Side-chain changes in a nanobody directed at a PqqD family protein

An asparagine sat in the middle of the target site, on a short loop joining an exposed strand to a helix. The target was an HPr-rel-A system PqqD family protein from Bacteroidota, possibly a single domain of it, and the binder was a nanobody. All structures and outcomes described here came from computational prediction, and none was measured at the bench.

Target sequence: MKINENLAISESGFLFNPSTGESFTVNPIGAEIIELMKEGKTEAEISEKIIKSYEVDIKTLQKDLHDFSEILRHHQLLDQYEETKN

Starting nanobody: QVQLVESGGGLVQAGGSLRLSCAVSGRTFYITLLGWFRQAPGKEREFVAGIGVGVGETYVADSAKGRFTISRDNAKNSVYLQMDSLKPEDTALYYCAADRSLIVPLSDLGGVFDYWGQGTQVTVSS

In silico complex, binder last:
Amino acid sequence: MKINENLAISESGFLFNPSTGESFTVNPIGAEIIELMKEGKTEAEISEKIIKSYEVDIKTLQKDLHDFSEILRHHQLLDQYEETKN
Amino acid sequence: QVQLVESGGGLVQAGGSLRLSCAVSGRTFYITLLGWFRQAPGKEREFVAGIGVGVGETYVADSAKGRFTISRDNAKNSVYLQMDSLKPEDTALYYCAADRSLIVPLSDLGGVFDYWGQGTQVTVSS
């Protein structure tokens, strides 16, 4: 999965999609995940980093990351090329 | 997994002030948005105010704008609703609520909350 590079995210967690005109608030974990996606990190790498920082089991985190990715996809925040290969 | 406990409700005269508190506990690191709702007898629950955990930006319903202020104390894991210039129409059971979606569209603040407290009664007499 790959985050849309045109997205603007502030240090405070404000996110704007210029393609849809939609604005979002993102919590600190969500903002960290988005930054790791921009760096090209895999789901496995993202999961490994998050589980070190927070008290969460791996199965719960994998579900939460999947759900988060689906929200991003629904709001057109992911690169469409990655979606079409599935 | 998230527990919300409201306090600070009571009886106050019209024009008065009251400060509600909400203690937030449990697995709080996923919380994105905290808010206050209210429900008067015979009416549907309505959004009053919200605050983003990451941004700290506040959102206030038109009926409360200019009179109510939401704030948060990260050290105490608490959220507050300062209510000034109270009116009899503000009489309601006030609920603290939380969302854990990691990202919240700002166009749908009232419809995203998953966790609710038991409520604290606010009664404004004329």

Residues were numbered sequentially along each chain, without an antibody numbering scheme, making that asparagine target Asn27. Each variant changed only the binder and was compared with the working design, the best obtained up to that point.

1. Phe29Leu/Val104Thr changed CDR1 and CDR3. Binder Phe29 had packed against target Ile29, Tyr54, Glu55 and Val56, while binder Val104 shared a backbone hydrogen bond with target Thr25. The pair was predicted to impair binding and was dropped. Thr104 kept the bond, but Leu29 no longer reached target Glu55 or Val56, so the smaller side chain may have covered this patch less well.

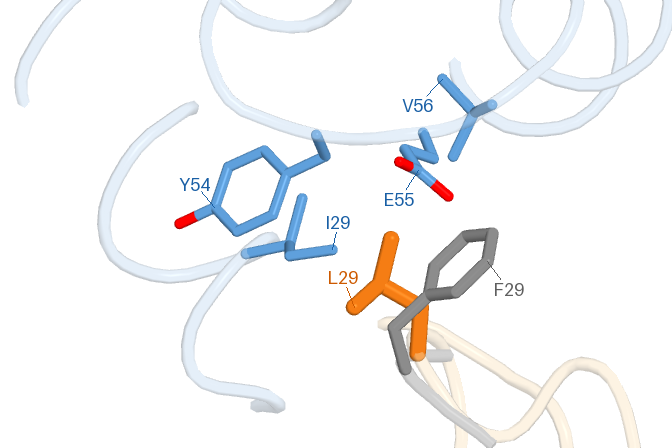
Phe29Leu near target Ile29, Tyr54, Glu55 and Val56, with the old side chain gray, the new one orange and target residues blue. Dashes in these pictures mark polar contacts in a single prediction; some don't hold up in repeat predictions, and the text doesn't count them.

2. Leu102Gly/Leu106Ile altered CDR3, where Leu102 had touched target Ile29 and Phe68, and Leu106 had covered target Phe14, Ser23, Phe24 and Thr25. When the binder took on both, its predicted engagement was preserved, and the working design stood. Gly102 lost its packing and Ile106 lost target Thr25. Their backbone bonds to target Asn27 and Ser23 survived, which perhaps sufficed to hold the loop.

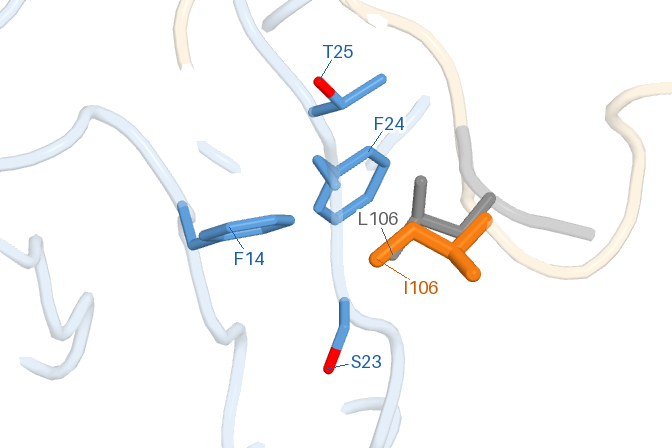
Leu106Ile beside target Phe14, Ser23, Phe24 and Thr25.

3. Ser101Val/Ser107Lys replaced two peripheral serines, the first grazing target Phe68 and Ile71 and the second target Glu22. The modelled complex seemed more loosely bound, and neither change was kept. Lys107 formed a salt bridge with target Glu22, while Val101 only brushed target Asn27. Exposed salt bridges often contribute little, but the contacts did not clearly explain the decline.

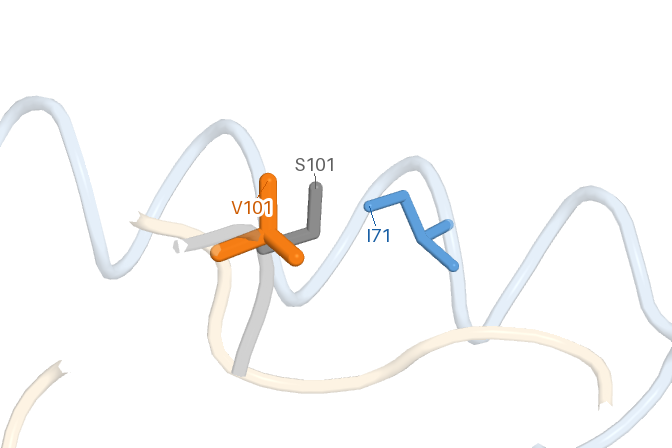
Ser101Val near target Ile71.

4. Phe29Leu/Leu102His combined changes at Phe29, on the patch around target Tyr54, and Leu102, against target Ile29 and Phe68. The model indicated impaired binding, so the pair was discarded. His102 added a hydrogen bond to target Asn27 but left target Ile29. Leu29 again lost target Glu55 and Val56, along with its backbone bond to target Asn27. Reduced nonpolar packing at either position could have been responsible.

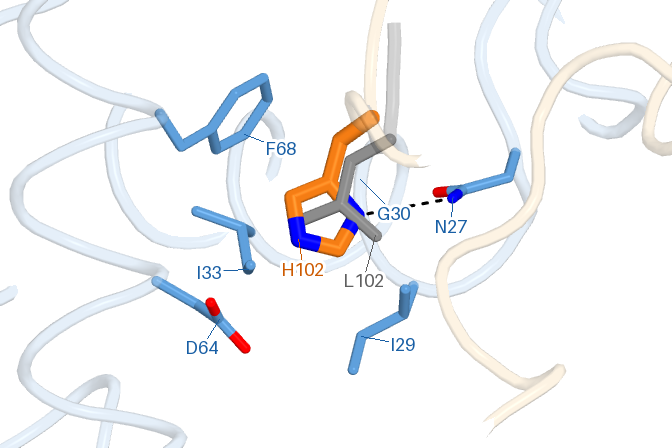
Leu102His among target Asn27, Ile29, Gly30, Ile33, Asp64 and Phe68.

5. In Thr32Asn/Pro105Thr, the outgoing Thr32 had lain along target Thr25, Val26 and Asn27, and Pro105 against target Phe24 and His75. The interface was computed to become weaker, and the variant was set aside. Asn32 gained a hydrogen bond to the target Thr25 backbone, but binder residues 29 and 31 lost theirs to target Asn27, and Thr105 lost target His75. Either loop may have been unsettled.

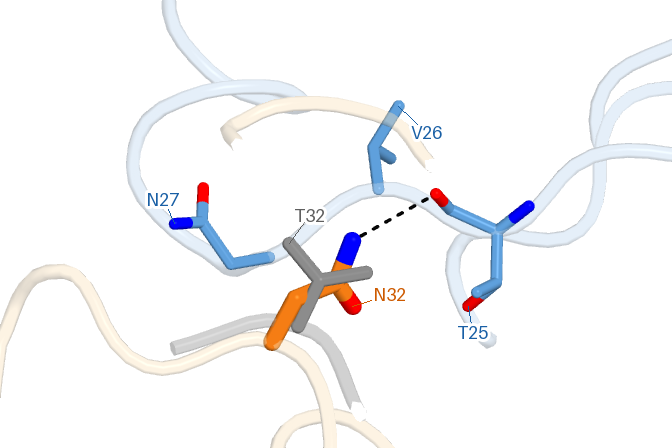
Thr32Asn beside target Thr25, Val26 and Asn27.

6. Ile31Ser/Leu102Phe replaced Ile31, whose backbone bonded to target Asn27, and Leu102, which touched target Ile29 and Phe68. These changes were predicted to improve binding and entered the working design. Ser31 kept the bond. Phe102 retained leucine's partners and also packed against target Asn27, Gly30, Ile33 and Asp64. The ring plausibly filled this hollow between helices more completely, although its contribution was not separated from that of Ser31.

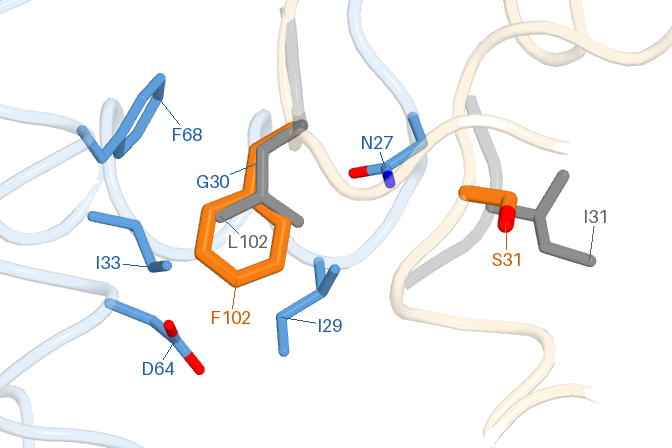
Leu102Phe and Ile31Ser with target Asn27, Ile29, Gly30, Ile33, Asp64 and Phe68.

7. Phe29Pro/Thr32Tyr altered CDR1. Phe29 had contacted target Ile29 and Tyr54, Thr32 had packed on target Thr25 and Val26, and both had hydrogen-bonded to target Asn27. With these changes, predicted engagement was severely impaired, and they were rejected. Pro29 scarcely reached the target and Tyr32 made no stable contact. Proline lacks a backbone NH and restricts loop shape, while tyrosine may have been too large for threonine's place.

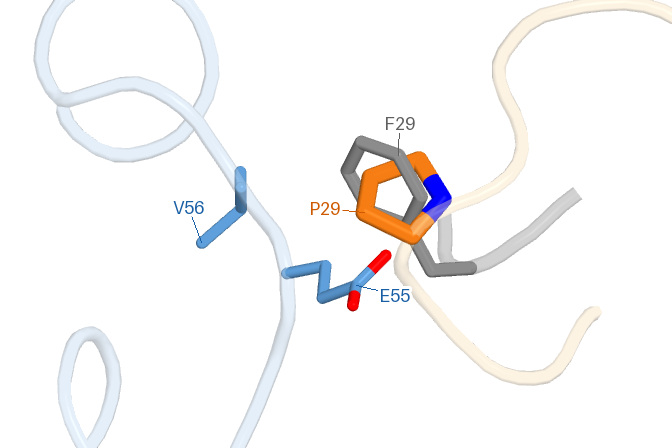
Phe29Pro near target Glu55 and Val56, with the previous binder superimposed on the new pose.

8. Phe102Gln/Ile103Phe moved the aromatic ring one position along CDR3. Phe102 had filled the hollow, and Ile103 had rested on target Phe24, Val26 and Phe68. The modelled complex seemed far more loosely bound, and the working design was retained. Phe103 additionally reached target Leu15, Ile71, Leu72, His75 and Leu77, but Gln102 lost target Ile29, Ile33 and Asp64. The added packing apparently could not offset a polar amide in the hollow, or itself caused crowding.

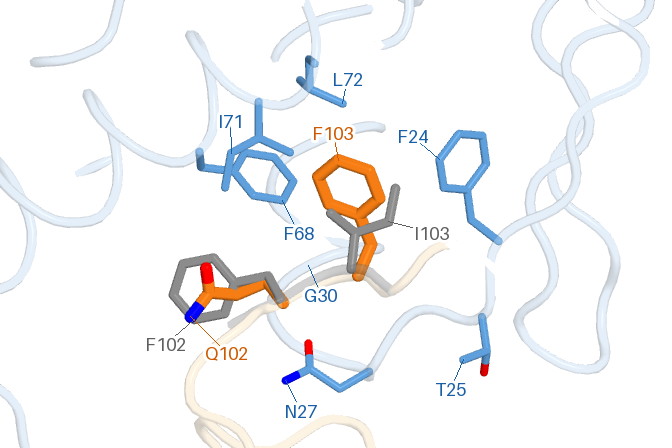
Ile103Phe and Phe102Gln with target Phe24, Thr25, Asn27, Gly30, Phe68, Ile71 and Leu72.

9. Ser31Val/Phe102Tyr put a branched residue where Ser31 had bonded to target Asn27 and added a hydroxyl to the ring in the hollow. The model indicated greatly impaired binding, and neither change was adopted. Val31 lost the backbone bond, whereas Tyr102 kept all of phenylalanine's partners. Burying the hydroxyl may have been costly, but the lost CDR1 bond offered another explanation.

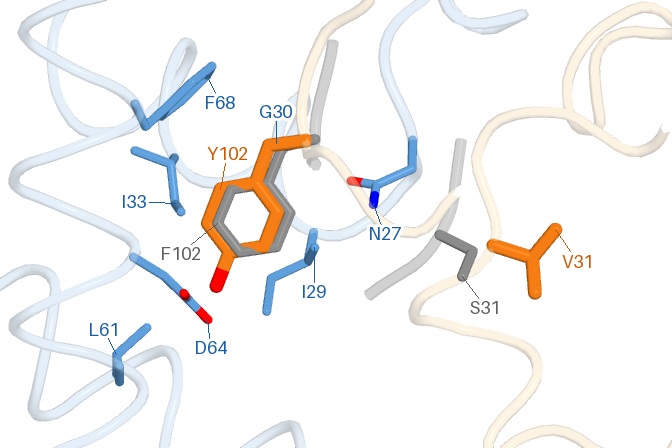
Phe102Tyr and Ser31Val with target Asn27, Ile29, Gly30, Ile33, Leu61, Asp64 and Phe68.

10. Thr32Ile/Phe102Asn removed both the threonine that hydrogen-bonded to target Asn27 and the ring lying against target Ile33 and Phe68. The interface was predicted to become much weaker, and the variant was discarded. No reliable binding geometry emerged, so new contacts could not be assigned. Losing a polar partner at one site while making a nonpolar site polar was a possible cause.

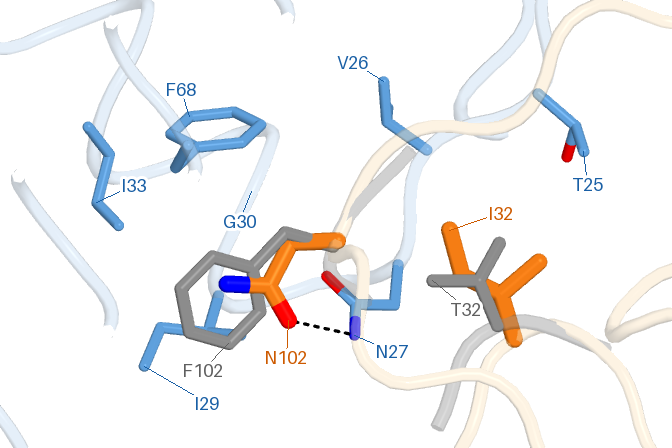
Phe102Asn and Thr32Ile with target Thr25, Val26, Asn27, Ile29, Gly30, Ile33 and Phe68.

11. Ser31Arg/Leu106Met lengthened Ser31, beside target Asn27, and replaced Leu106, which covered target Phe14 and the strand from Ser23 to Thr25. The pair was expected to impair binding severely and was not kept. The model again could not place the binder with confidence, leaving no contacts to show whether the bulky, charged arginine or the flexible methionine mattered more.

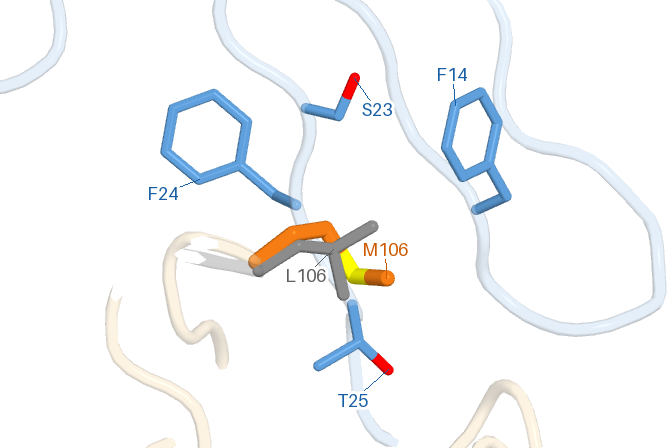
Leu106Met beside target Phe14, Ser23, Phe24 and Thr25.

12. Val55Tyr/Val104Thr changed CDR2 and CDR3. Val55 had packed on target Phe14 and Thr25, and both valines had made backbone bonds to that threonine. When the binder took on the pair, its predicted engagement was enhanced, and this became the working design. Tyr55 lay against target Ser12, Gly13, Asn27 and Pro28, while Thr104 kept its bond. Binder Glu57 and Tyr59 now reached target Phe14, and Glu57 hydrogen-bonded to target Thr25, so a repositioned CDR2 may have contributed.

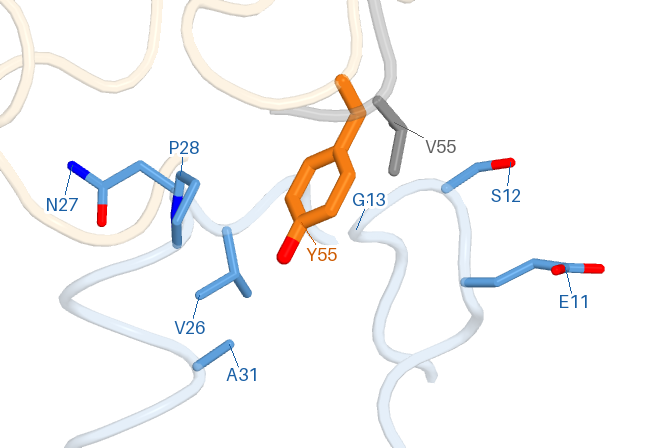
Val55Tyr near target Glu11, Ser12, Gly13, Asn27 and Pro28, with the previous binder superimposed on the new pose.

13. Ser31Ile/Leu33Val restored the original residue at position 31, where serine had bonded to target Asn27, and shortened Leu33, which only grazed target Thr25. The modelled complex seemed more loosely bound, and both changes were dropped. Each new residue behaved like its predecessor, but binder Tyr55 lost target Gly13, Asn27 and Pro28. A bulkier residue 31 may have disturbed CDR2 indirectly.

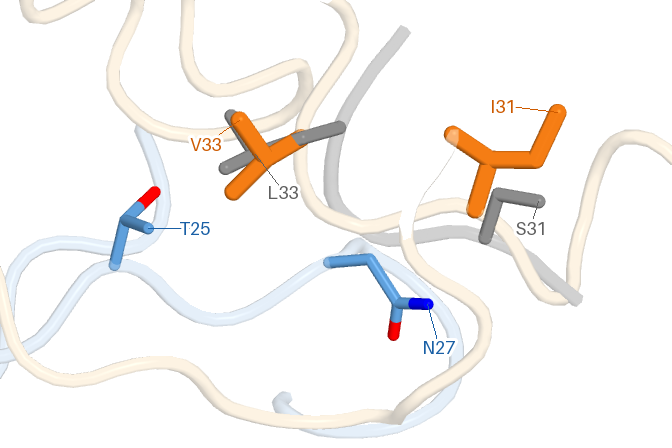
Ser31Ile and Leu33Val with target Thr25 and Asn27.

14. Tyr30Phe/Leu33Phe placed phenylalanine at two CDR1 positions. Tyr30 had packed on target Val56 and Asp64 and hydrogen-bonded to the latter, while Leu33 had brushed target Thr25. The model indicated greatly impaired binding, and the variant was rejected. Phe30 kept the packing without the hydrogen bond, Phe33 made no stable contact, and binder Glu57 and Tyr59 left target Phe14. The missing hydroxyl, added bulk at position 33, or both could have been responsible.

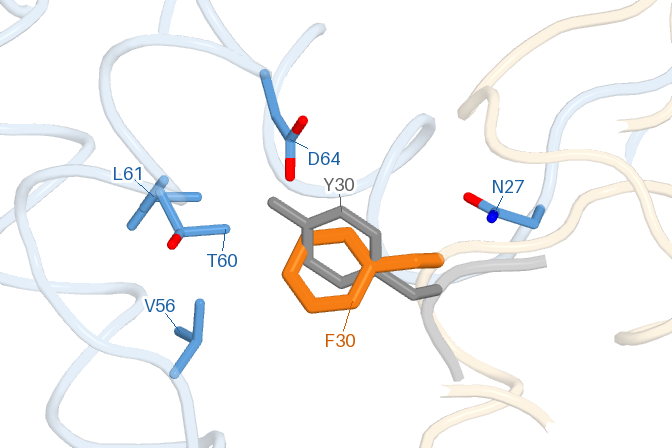
Tyr30Phe near target Asn27, Val56, Thr60, Leu61 and Asp64.

15. Tyr55His/Tyr59Phe exchanged the CDR2 rings that touched target Ser12, Gly13, Asn27 and Pro28, and target Phe14, respectively. The interface was predicted to become neither stronger nor weaker, and the working design stood. His55 gave up target Asn27 and Pro28 but bonded to the backbone of target Glu11, while Phe59 stayed on target Phe14. Neither tyrosine hydroxyl appeared essential.

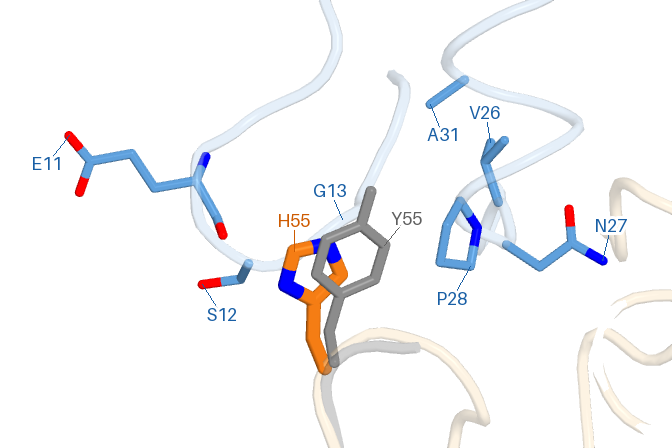
Tyr55His near target Glu11, Ser12, Gly13, Asn27 and Pro28.

16. Arg27Gly/Phe102Gln removed binder Arg27, which hydrogen-bonded to the backbone of target Glu55, and the ring in the hollow. The pair was predicted to impair binding severely and was discarded. Gly27 made no lasting contact, and Gln102 again lost target Ile29, Ile33 and Asp64. The resemblance to variant 8 pointed toward glutamine, although the arginine may also have mattered.

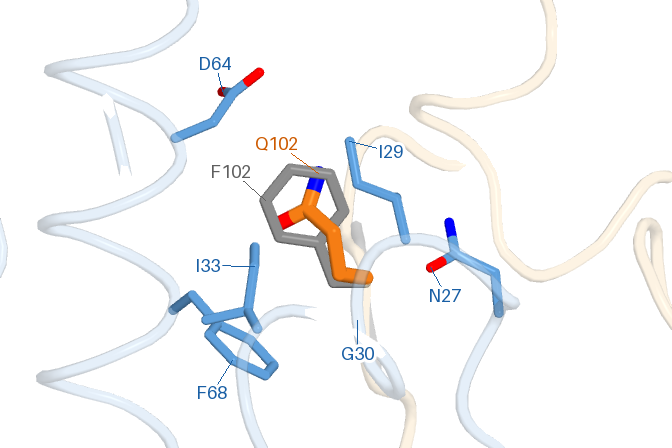
Phe102Gln among target Asn27, Ile29, Gly30, Ile33, Asp64 and Phe68.

17. Leu33Val/Tyr55Gly shortened Leu33, marginal against target Thr25, and removed the ring spanning target Ser12, Gly13, Asn27 and Pro28. With both changes, predicted engagement was enhanced, and they were carried forward. Val33 remained marginal and Gly55 made no stable contact. Binder Glu57 left the target, but binder Val53 gained a backbone bond to target Thr25 and binder Phe29 regained target Ile29. Glycine may have let CDR2 settle differently, though neither change was tested alone.

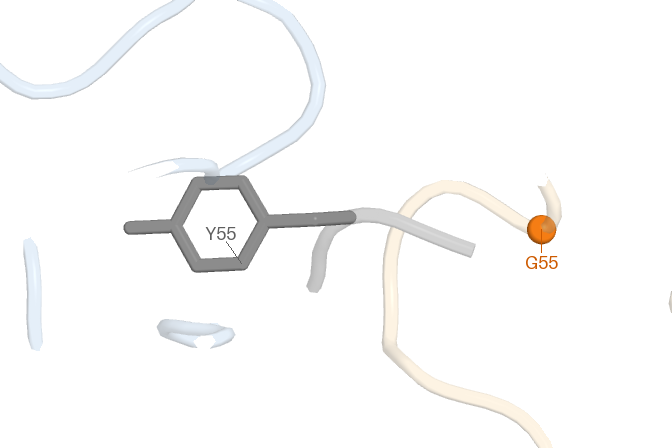
Tyr55Gly, with the previous binder superimposed on the new pose and no target residue near enough to be drawn.

Variant 17 was the best design overall. It differed from the start by Ile31Ser/Leu33Val/Val55Gly/Leu102Phe/Val104Thr and was predicted to bind far better, with a confidently modelled interface.

Final nanobody: QVQLVESGGGLVQAGGSLRLSCAVSGRTFYSTVLGWFRQAPGKEREFVAGIGVGGGETYVADSAKGRFTISRDNAKNSVYLQMDSLKPEDTALYYCAADRSFITPLSDLGGVFDYWGQGTQVTVSS

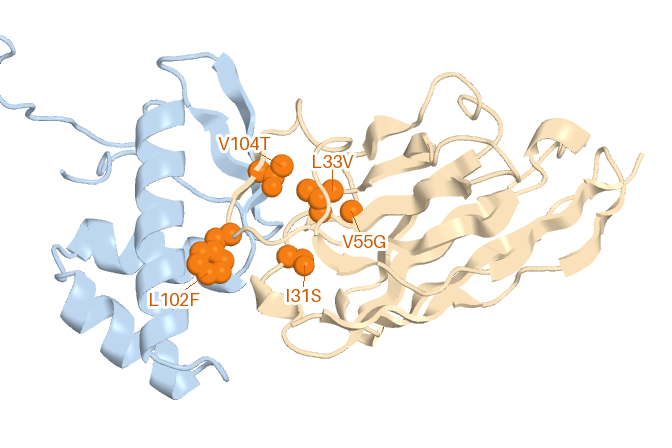
The whole final complex, with the target pale blue, the binder pale orange and side chains differing from the start as orange spheres.

Taken together, the predictions favored a CDR3 backbone paired with target Ser23, Thr25 and Asn27 through binder positions 106, 104 and 102. They favored phenylalanine at 102, in the hollow lined by target Ile29, Gly30, Ile33 and Phe68, with nonpolar Ile103, Pro105 and Leu106 around target Phe24. In CDR1, they favored Phe29 against target Ile29 and Tyr54, the Tyr30 hydroxyl at target Asp64, and small, polar Ser31 and Thr32 beside target Asn27. Binder position 55 accepted either a ring or glycine, so direct contact there seemed dispensable.

The predictions argued against polar side chains at binder position 102, even tyrosine, although glycine had been tolerated in place of leucine. They also disfavored leucine or proline at 29 and larger residues at 31 to 33. Added hydrogen bonds, salt bridges or packing did not reliably strengthen predicted binding. Because every variant carried paired changes, these preferences remained inferences about individual positions.